Target, a LamG domain-containing protein from Streptomyces: MLKLTGTTGYAATTGPATDTSKSFTVSAWVNLTSLAANSTFVSQSDTAGNSSGFQPYYSSGAHAWAFNLHNDNTGTSFTGTYGGTPAIGQWAHLVGVYDASTNHITLYVNGRQVDTKAFGGTPWNATGPVQIGRRGALGSYAEYANSEMSDIHLYNTALPPPTPPRPVTTRPSPKSTEQ

Starting nanobody, numbered sequentially along its chain: QVQLVESGGGLVQAGGSLRLSCAASGNTFNLIDAGWYRQTPGSQRELVATIGFGLDGKAGNTNYVDSVKGRFTISGDNAKNTVYLQMSSLKPEDTAVYYCNLEFMGSDGYTGYYYWGQGTQVTVSS

Every structure and binding outcome described here was predicted by computation, and none was measured.

## Trial 1

With the starting nanobody as the template, L55W+E103Y+Y110W was predicted to be severely damaging. Leu55 in CDR2 had rested against target Ala62 and Tyr82, while in CDR3 Glu103 met target Phe78 and Tyr110 met target Thr79 and Lys117. The variant could not be placed reliably, perhaps because the larger side chains crowded the interface.

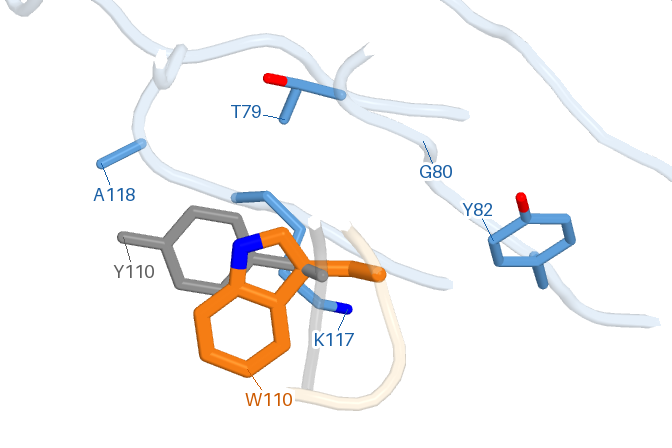
Y110W near target Thr79, Gly80 and Lys117, with the old side chain gray, the new one orange and target residues blue. The close-ups each come from a single predicted structure, whose polar contacts are dashed; some don't hold up in repeat predictions, and the text doesn't count them.

## Trial 2

D33F+L55G+Y114D came out far behind in the prediction. It replaced CDR1's Asp33, beside target Gly61, and removed both the Leu55 side chain and the Tyr114 ring, which had lain against target His70, Thr76 and Phe78. No dependable binding mode emerged to show which loss mattered.

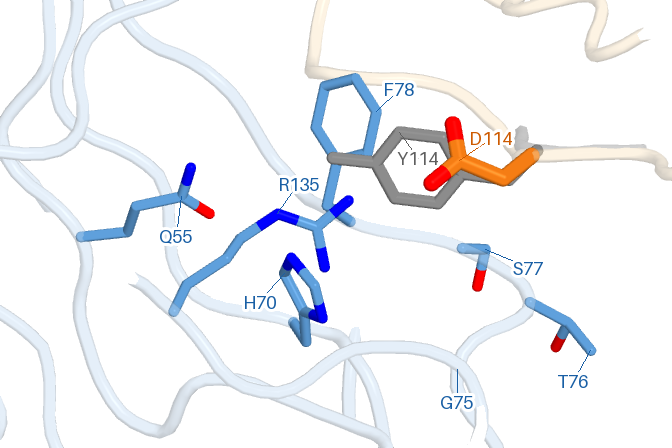
Y114D, overlaid on the template's pose, near target His70, Thr76 and Phe78.

## Trial 3

The variant D33R+F53M+E103D was predicted to bind much worse. It reversed a charge beside target Gly61, removed a CDR2 ring that grazed the target, and shortened the side chain meeting target Phe78. Its placement was too uncertain to reveal new contacts.

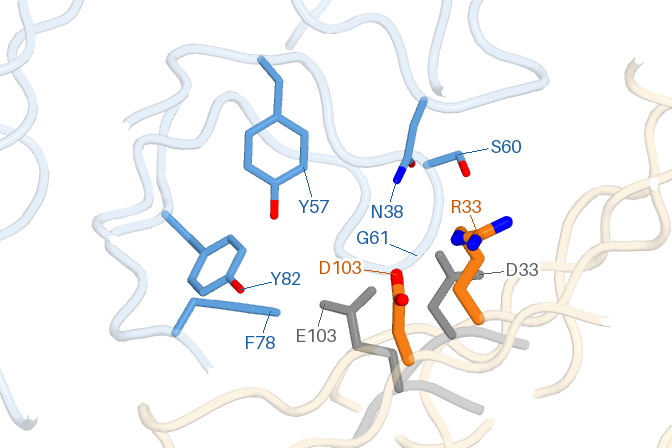
D33R+E103D near target Asn38, Gly61 and Phe78.

## Trial 4

D33Q+G52N+Y110N was predicted to be advantageous and became the template. Gln33 stayed against target Gly61 and added hydrogen bonds to target Asn38 and Ser60. Where Gly52 had hardly reached the target, Asn52 hydrogen-bonded to its Ser60 and its Gly61 backbone. Asn110 gave up target Thr79 but kept the backbone bond to target Gly80. Amides both donate and accept hydrogen bonds, which probably suited the polar patch around target Ser60, although no change was tested alone.

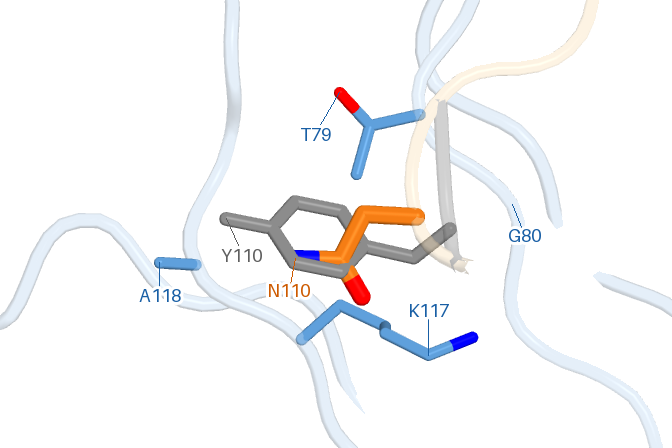
Y110N near target Thr79, Gly80 and Lys117.

## Trial 5

In the prediction, G54Y+L55A+Y113F fell far behind the new template. Tyr54 leaned on target His63 instead of making glycine's backbone hydrogen bond to target Gly61, and Ala55 lost leucine's hold on target Ala62 and Tyr82. Phe113 met target Ser77 as tyrosine had, so the CDR2 changes seemed the likelier cause.

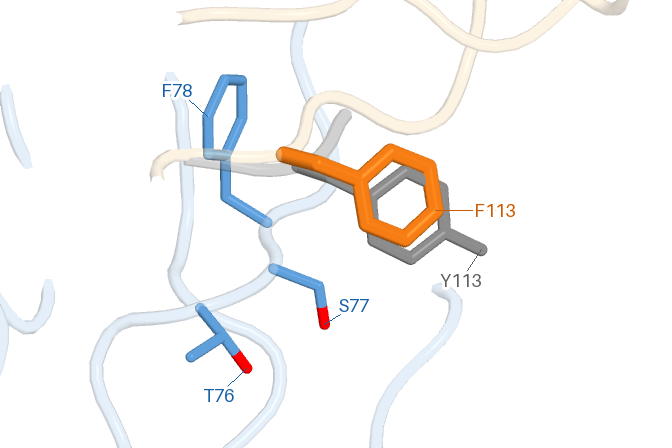
Y113F beside target Thr76, Ser77 and Phe78.

## Trial 6

Y114N was predicted to be tolerated, with no clear gain, and the template stayed. In this template Tyr114 lay against target Arg135 and hydrogen-bonded to it. Asn114 lost both interactions but kept the backbone bond to target Thr76, suggesting that the main chain mattered more here than the ring.

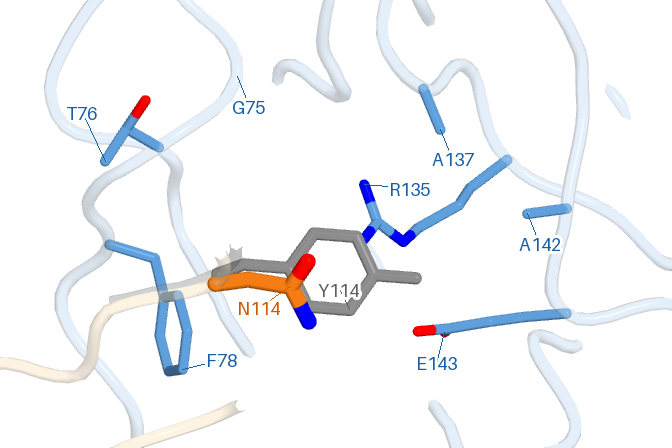
Y114N near target Thr76, Phe78 and Arg135.

## Trial 7

The single change G112M was predicted to be helpful and was carried forward. Met112 preserved glycine's backbone hydrogen bond to target Phe78 and laid its flexible, nonpolar side chain against that residue and target Tyr82. Covering these rings plausibly explained the gain. Elsewhere, binder Ile32 settled against target Gly61 and Ala62, while some hydrogen bonds disappeared, including Gln33's to target Asn38 and Asn52's to target Ser60.

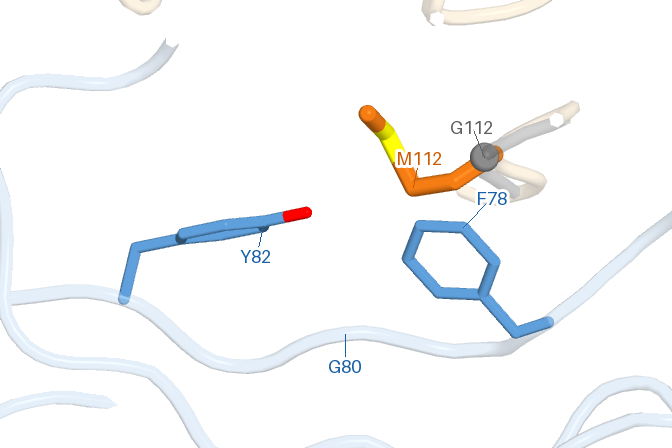
G112M beside target Phe78, Gly80 and Tyr82.

## Trial 8

G54D+L55T+Y115E was predicted to be very harmful. Gly54 had bonded to the target's Gly61 backbone, Leu55 had covered target Ala62 and Tyr82, and Tyr115 had touched target Thr76. The new acidic and polar residues may have unsettled the interface, but no trustworthy arrangement was found.

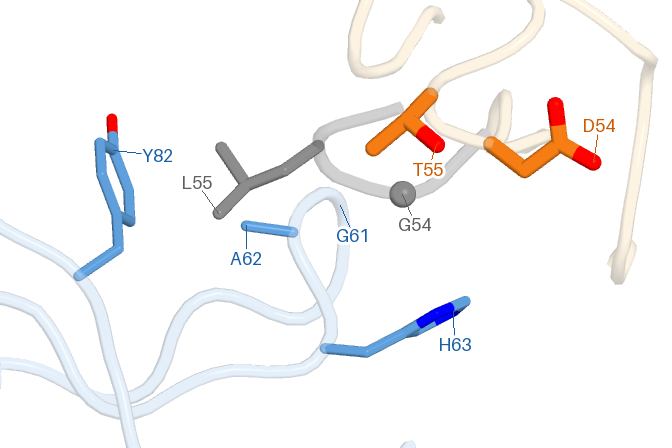
G54D+L55T, overlaid on the template's pose, near target Gly61, Ala62 and Tyr82.

## Trial 9

F53Y+A59Y+Y115Q came out ahead in the prediction and became the template. Ala59 had scarcely reached target His63, whereas Tyr59 rested against it and formed a hydrogen bond, as binder Asn61 lost its own bond to that histidine. Tyr53, like phenylalanine, only brushed target Gly61, and Gln115 gave up target Thr76. A ring bearing a hydroxyl suits histidine, making Tyr59 a plausible but unproven source of the gain.

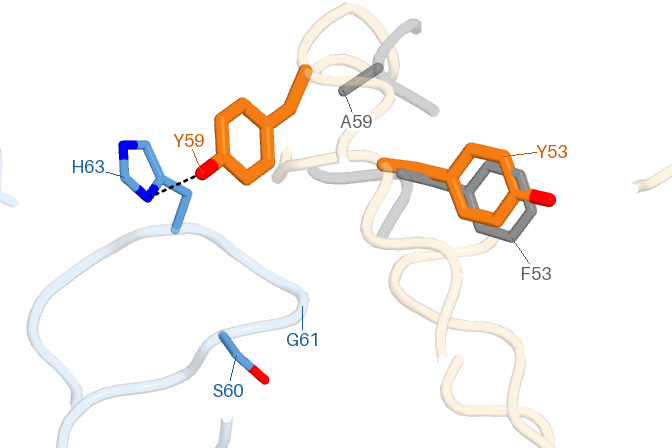
F53Y+A59Y near target Ser60, Gly61 and His63.

## Trial 10

Much worse binding was predicted for I32F+G54V+Y113F. Phe32 kept isoleucine's contacts and also reached target Tyr82, and Phe113 remained on target Ser77. Val54, however, lost the backbone bond to target Gly61, and framework contacts with target Leu138 and Ser140 were lost too. As in trial 5, the loop may have needed a conformation that glycine adopts more easily.

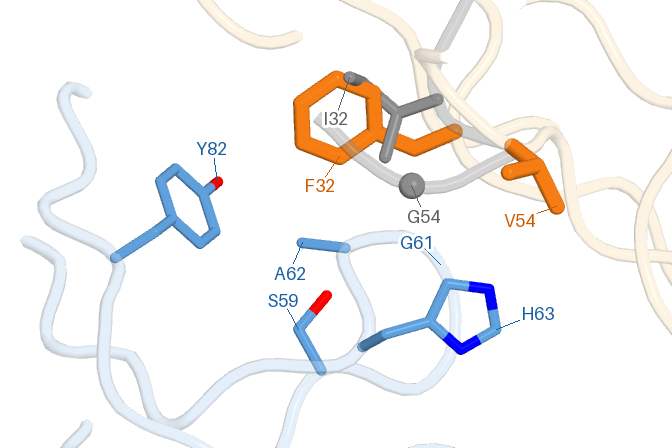
I32F+G54V near target Gly61, His63 and Tyr82.

## Trial 11

Y53I alone was predicted to be highly damaging. Neither residue did more than graze the target, so direct contacts did not explain the result. Neighbouring Asn52 lost its hydrogen bond to the target's Gly61 backbone, hinting that the β-branched isoleucine distorted CDR2.

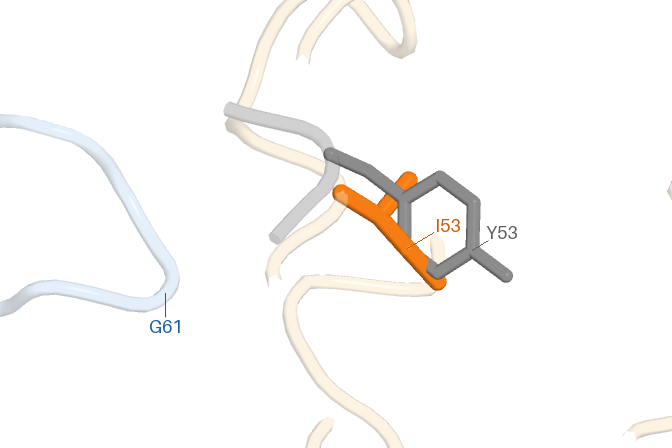
Y53I beside target Gly61.

## Trial 12

Y114M came out about level in the prediction and was not adopted. Met114 lost tyrosine's contact with target Phe78 but retained the backbone bond to target Thr76. As with asparagine, the ring appeared dispensable.

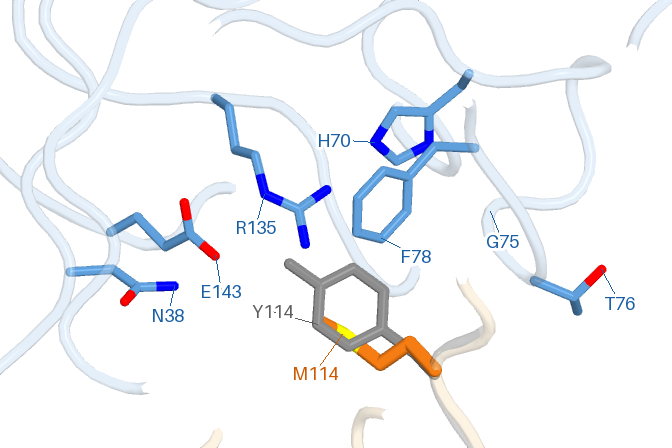
Y114M near target His70, Thr76 and Phe78.

## Trial 13

The prediction put I32Q+G54V+L55R far behind, with no reliable placement. Ile32 and Leu55, both nonpolar partners of target Ala62, became polar and charged respectively, and Gly54 was again replaced. Either poorer packing or a stiffer loop could have been responsible.

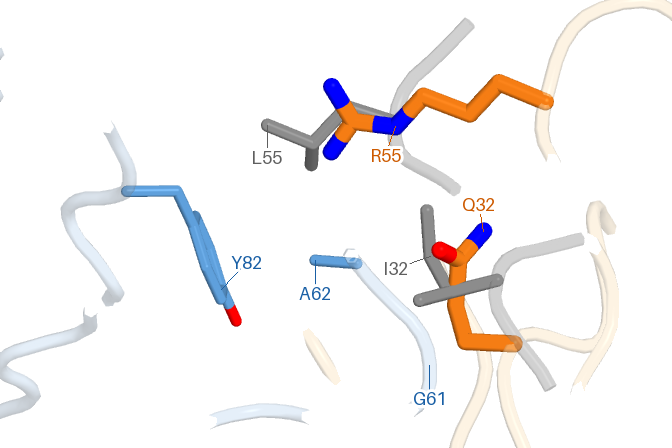
I32Q+L55R near target Gly61, Ala62 and Tyr82.

## Trial 14

N52G+Y59A+M112G, which restored three starting residues, was predicted to bind worse. The small replacements gave up close side-chain contacts with target Ser60, Gly61, His63 and Phe78. Gly112 kept its backbone bond to target Phe78 and Tyr53 gained one to target Gly61, which may have cushioned the loss.

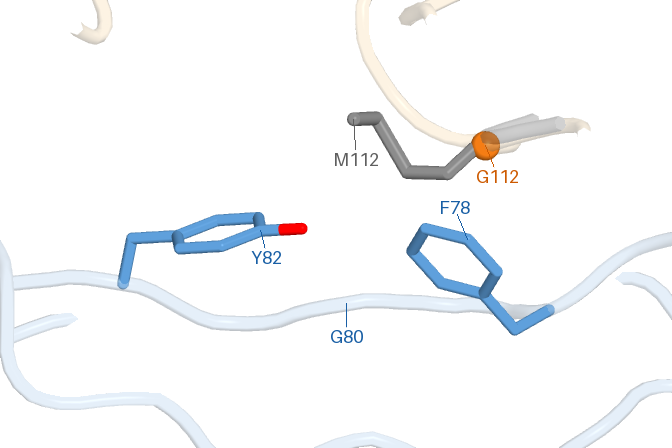
M112G beside target Phe78, Gly80 and Tyr82.

## Trial 15

N52H+Y59T+Y113F was predicted to be strongly harmful. His52 still lay against target Ser60 and Gly61, but exchanged asparagine's bond to Gly61 for a backbone bond to target His63. Thr59 made no lasting contact, probably being too short to reach that histidine, while Phe113 stayed on target Ser77.

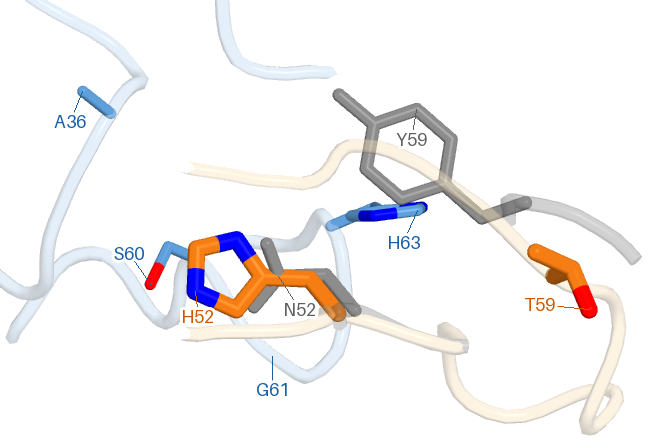
N52H+Y59T near target Ser60, Gly61 and His63.

## Trial 16

With I32F+N52G+Y59A, the nanobody was predicted to bind far worse. Gly52 and Ala59 again loosened the hold on target Ser60, Gly61 and His63. Phe32 traded target Gly61 for Tyr82, a contact between aromatic residues that apparently could not compensate.

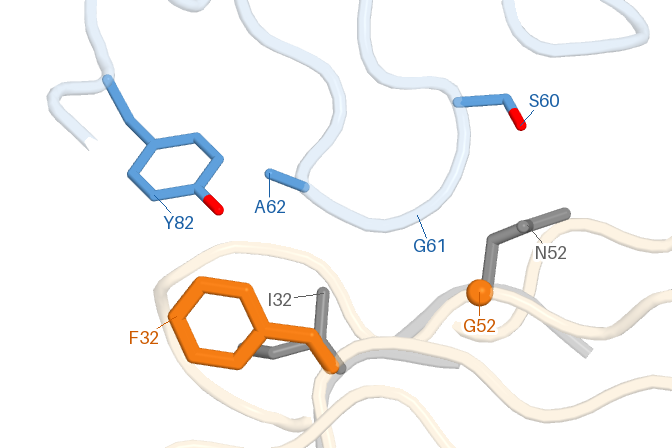
I32F+N52G near target Ser60, Ala62 and Tyr82.

## What the predictions favor

The best design came from trial 9. It carried D33Q+G52N+F53Y+A59Y+Y110N+G112M+Y115Q and was predicted to bind far better than the starting nanobody, with a confidently modelled interface.

Final sequence: QVQLVESGGGLVQAGGSLRLSCAASGNTFNLIQAGWYRQTPGSQRELVATINYGLDGKYGNTNYVDSVKGRFTISGDNAKNTVYLQMSSLKPEDTAVYYCNLEFMGSDGNTMYYQWGQGTQVTVSS

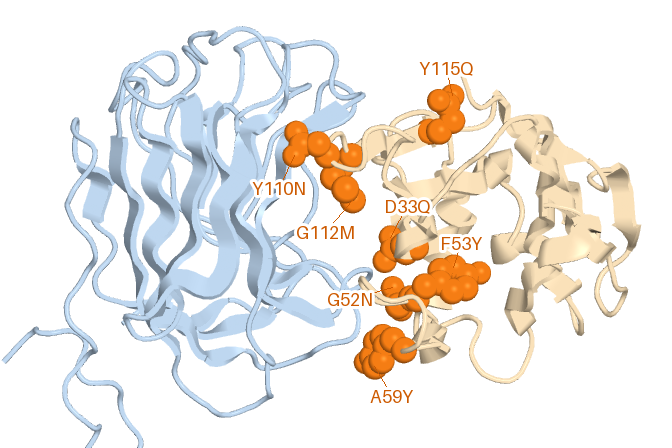
The final complex, with the target pale blue, the binder pale orange and side chains that differ from the start as orange spheres.

Around target Ser60 to His63, the predictions favored hydrogen-bonding side chains: amides at binder positions 33 and 52, and tyrosine at 59, although each arrived with other changes. They also favored glycine at 54, bonded to the target backbone, and an aromatic residue at 53. Nonpolar Ile32 and Leu55 covered target Ala62, with Leu55 also reaching target Tyr82.

Along target Thr76 to Phe78, the predictions favored backbone pairing through binder positions 112 and 114. Methionine at 112, lying on target Phe78, was the only change predicted to help on its own, whereas 114 accepted tyrosine, asparagine or methionine. Binder Glu103 and Tyr113 flanked this stretch, and framework Gln44, Arg45 and Trp116 held the target loop bearing Leu138 and Ser140.

The clearest change to avoid was isoleucine at binder position 53. Every variant that replaced Gly54 or Leu55, or removed Asn52 and Tyr59 together, also came out behind in the prediction. So did those altering Ile32, Glu103 or Tyr113, but all of these were combined changes, leaving their individual costs uncertain.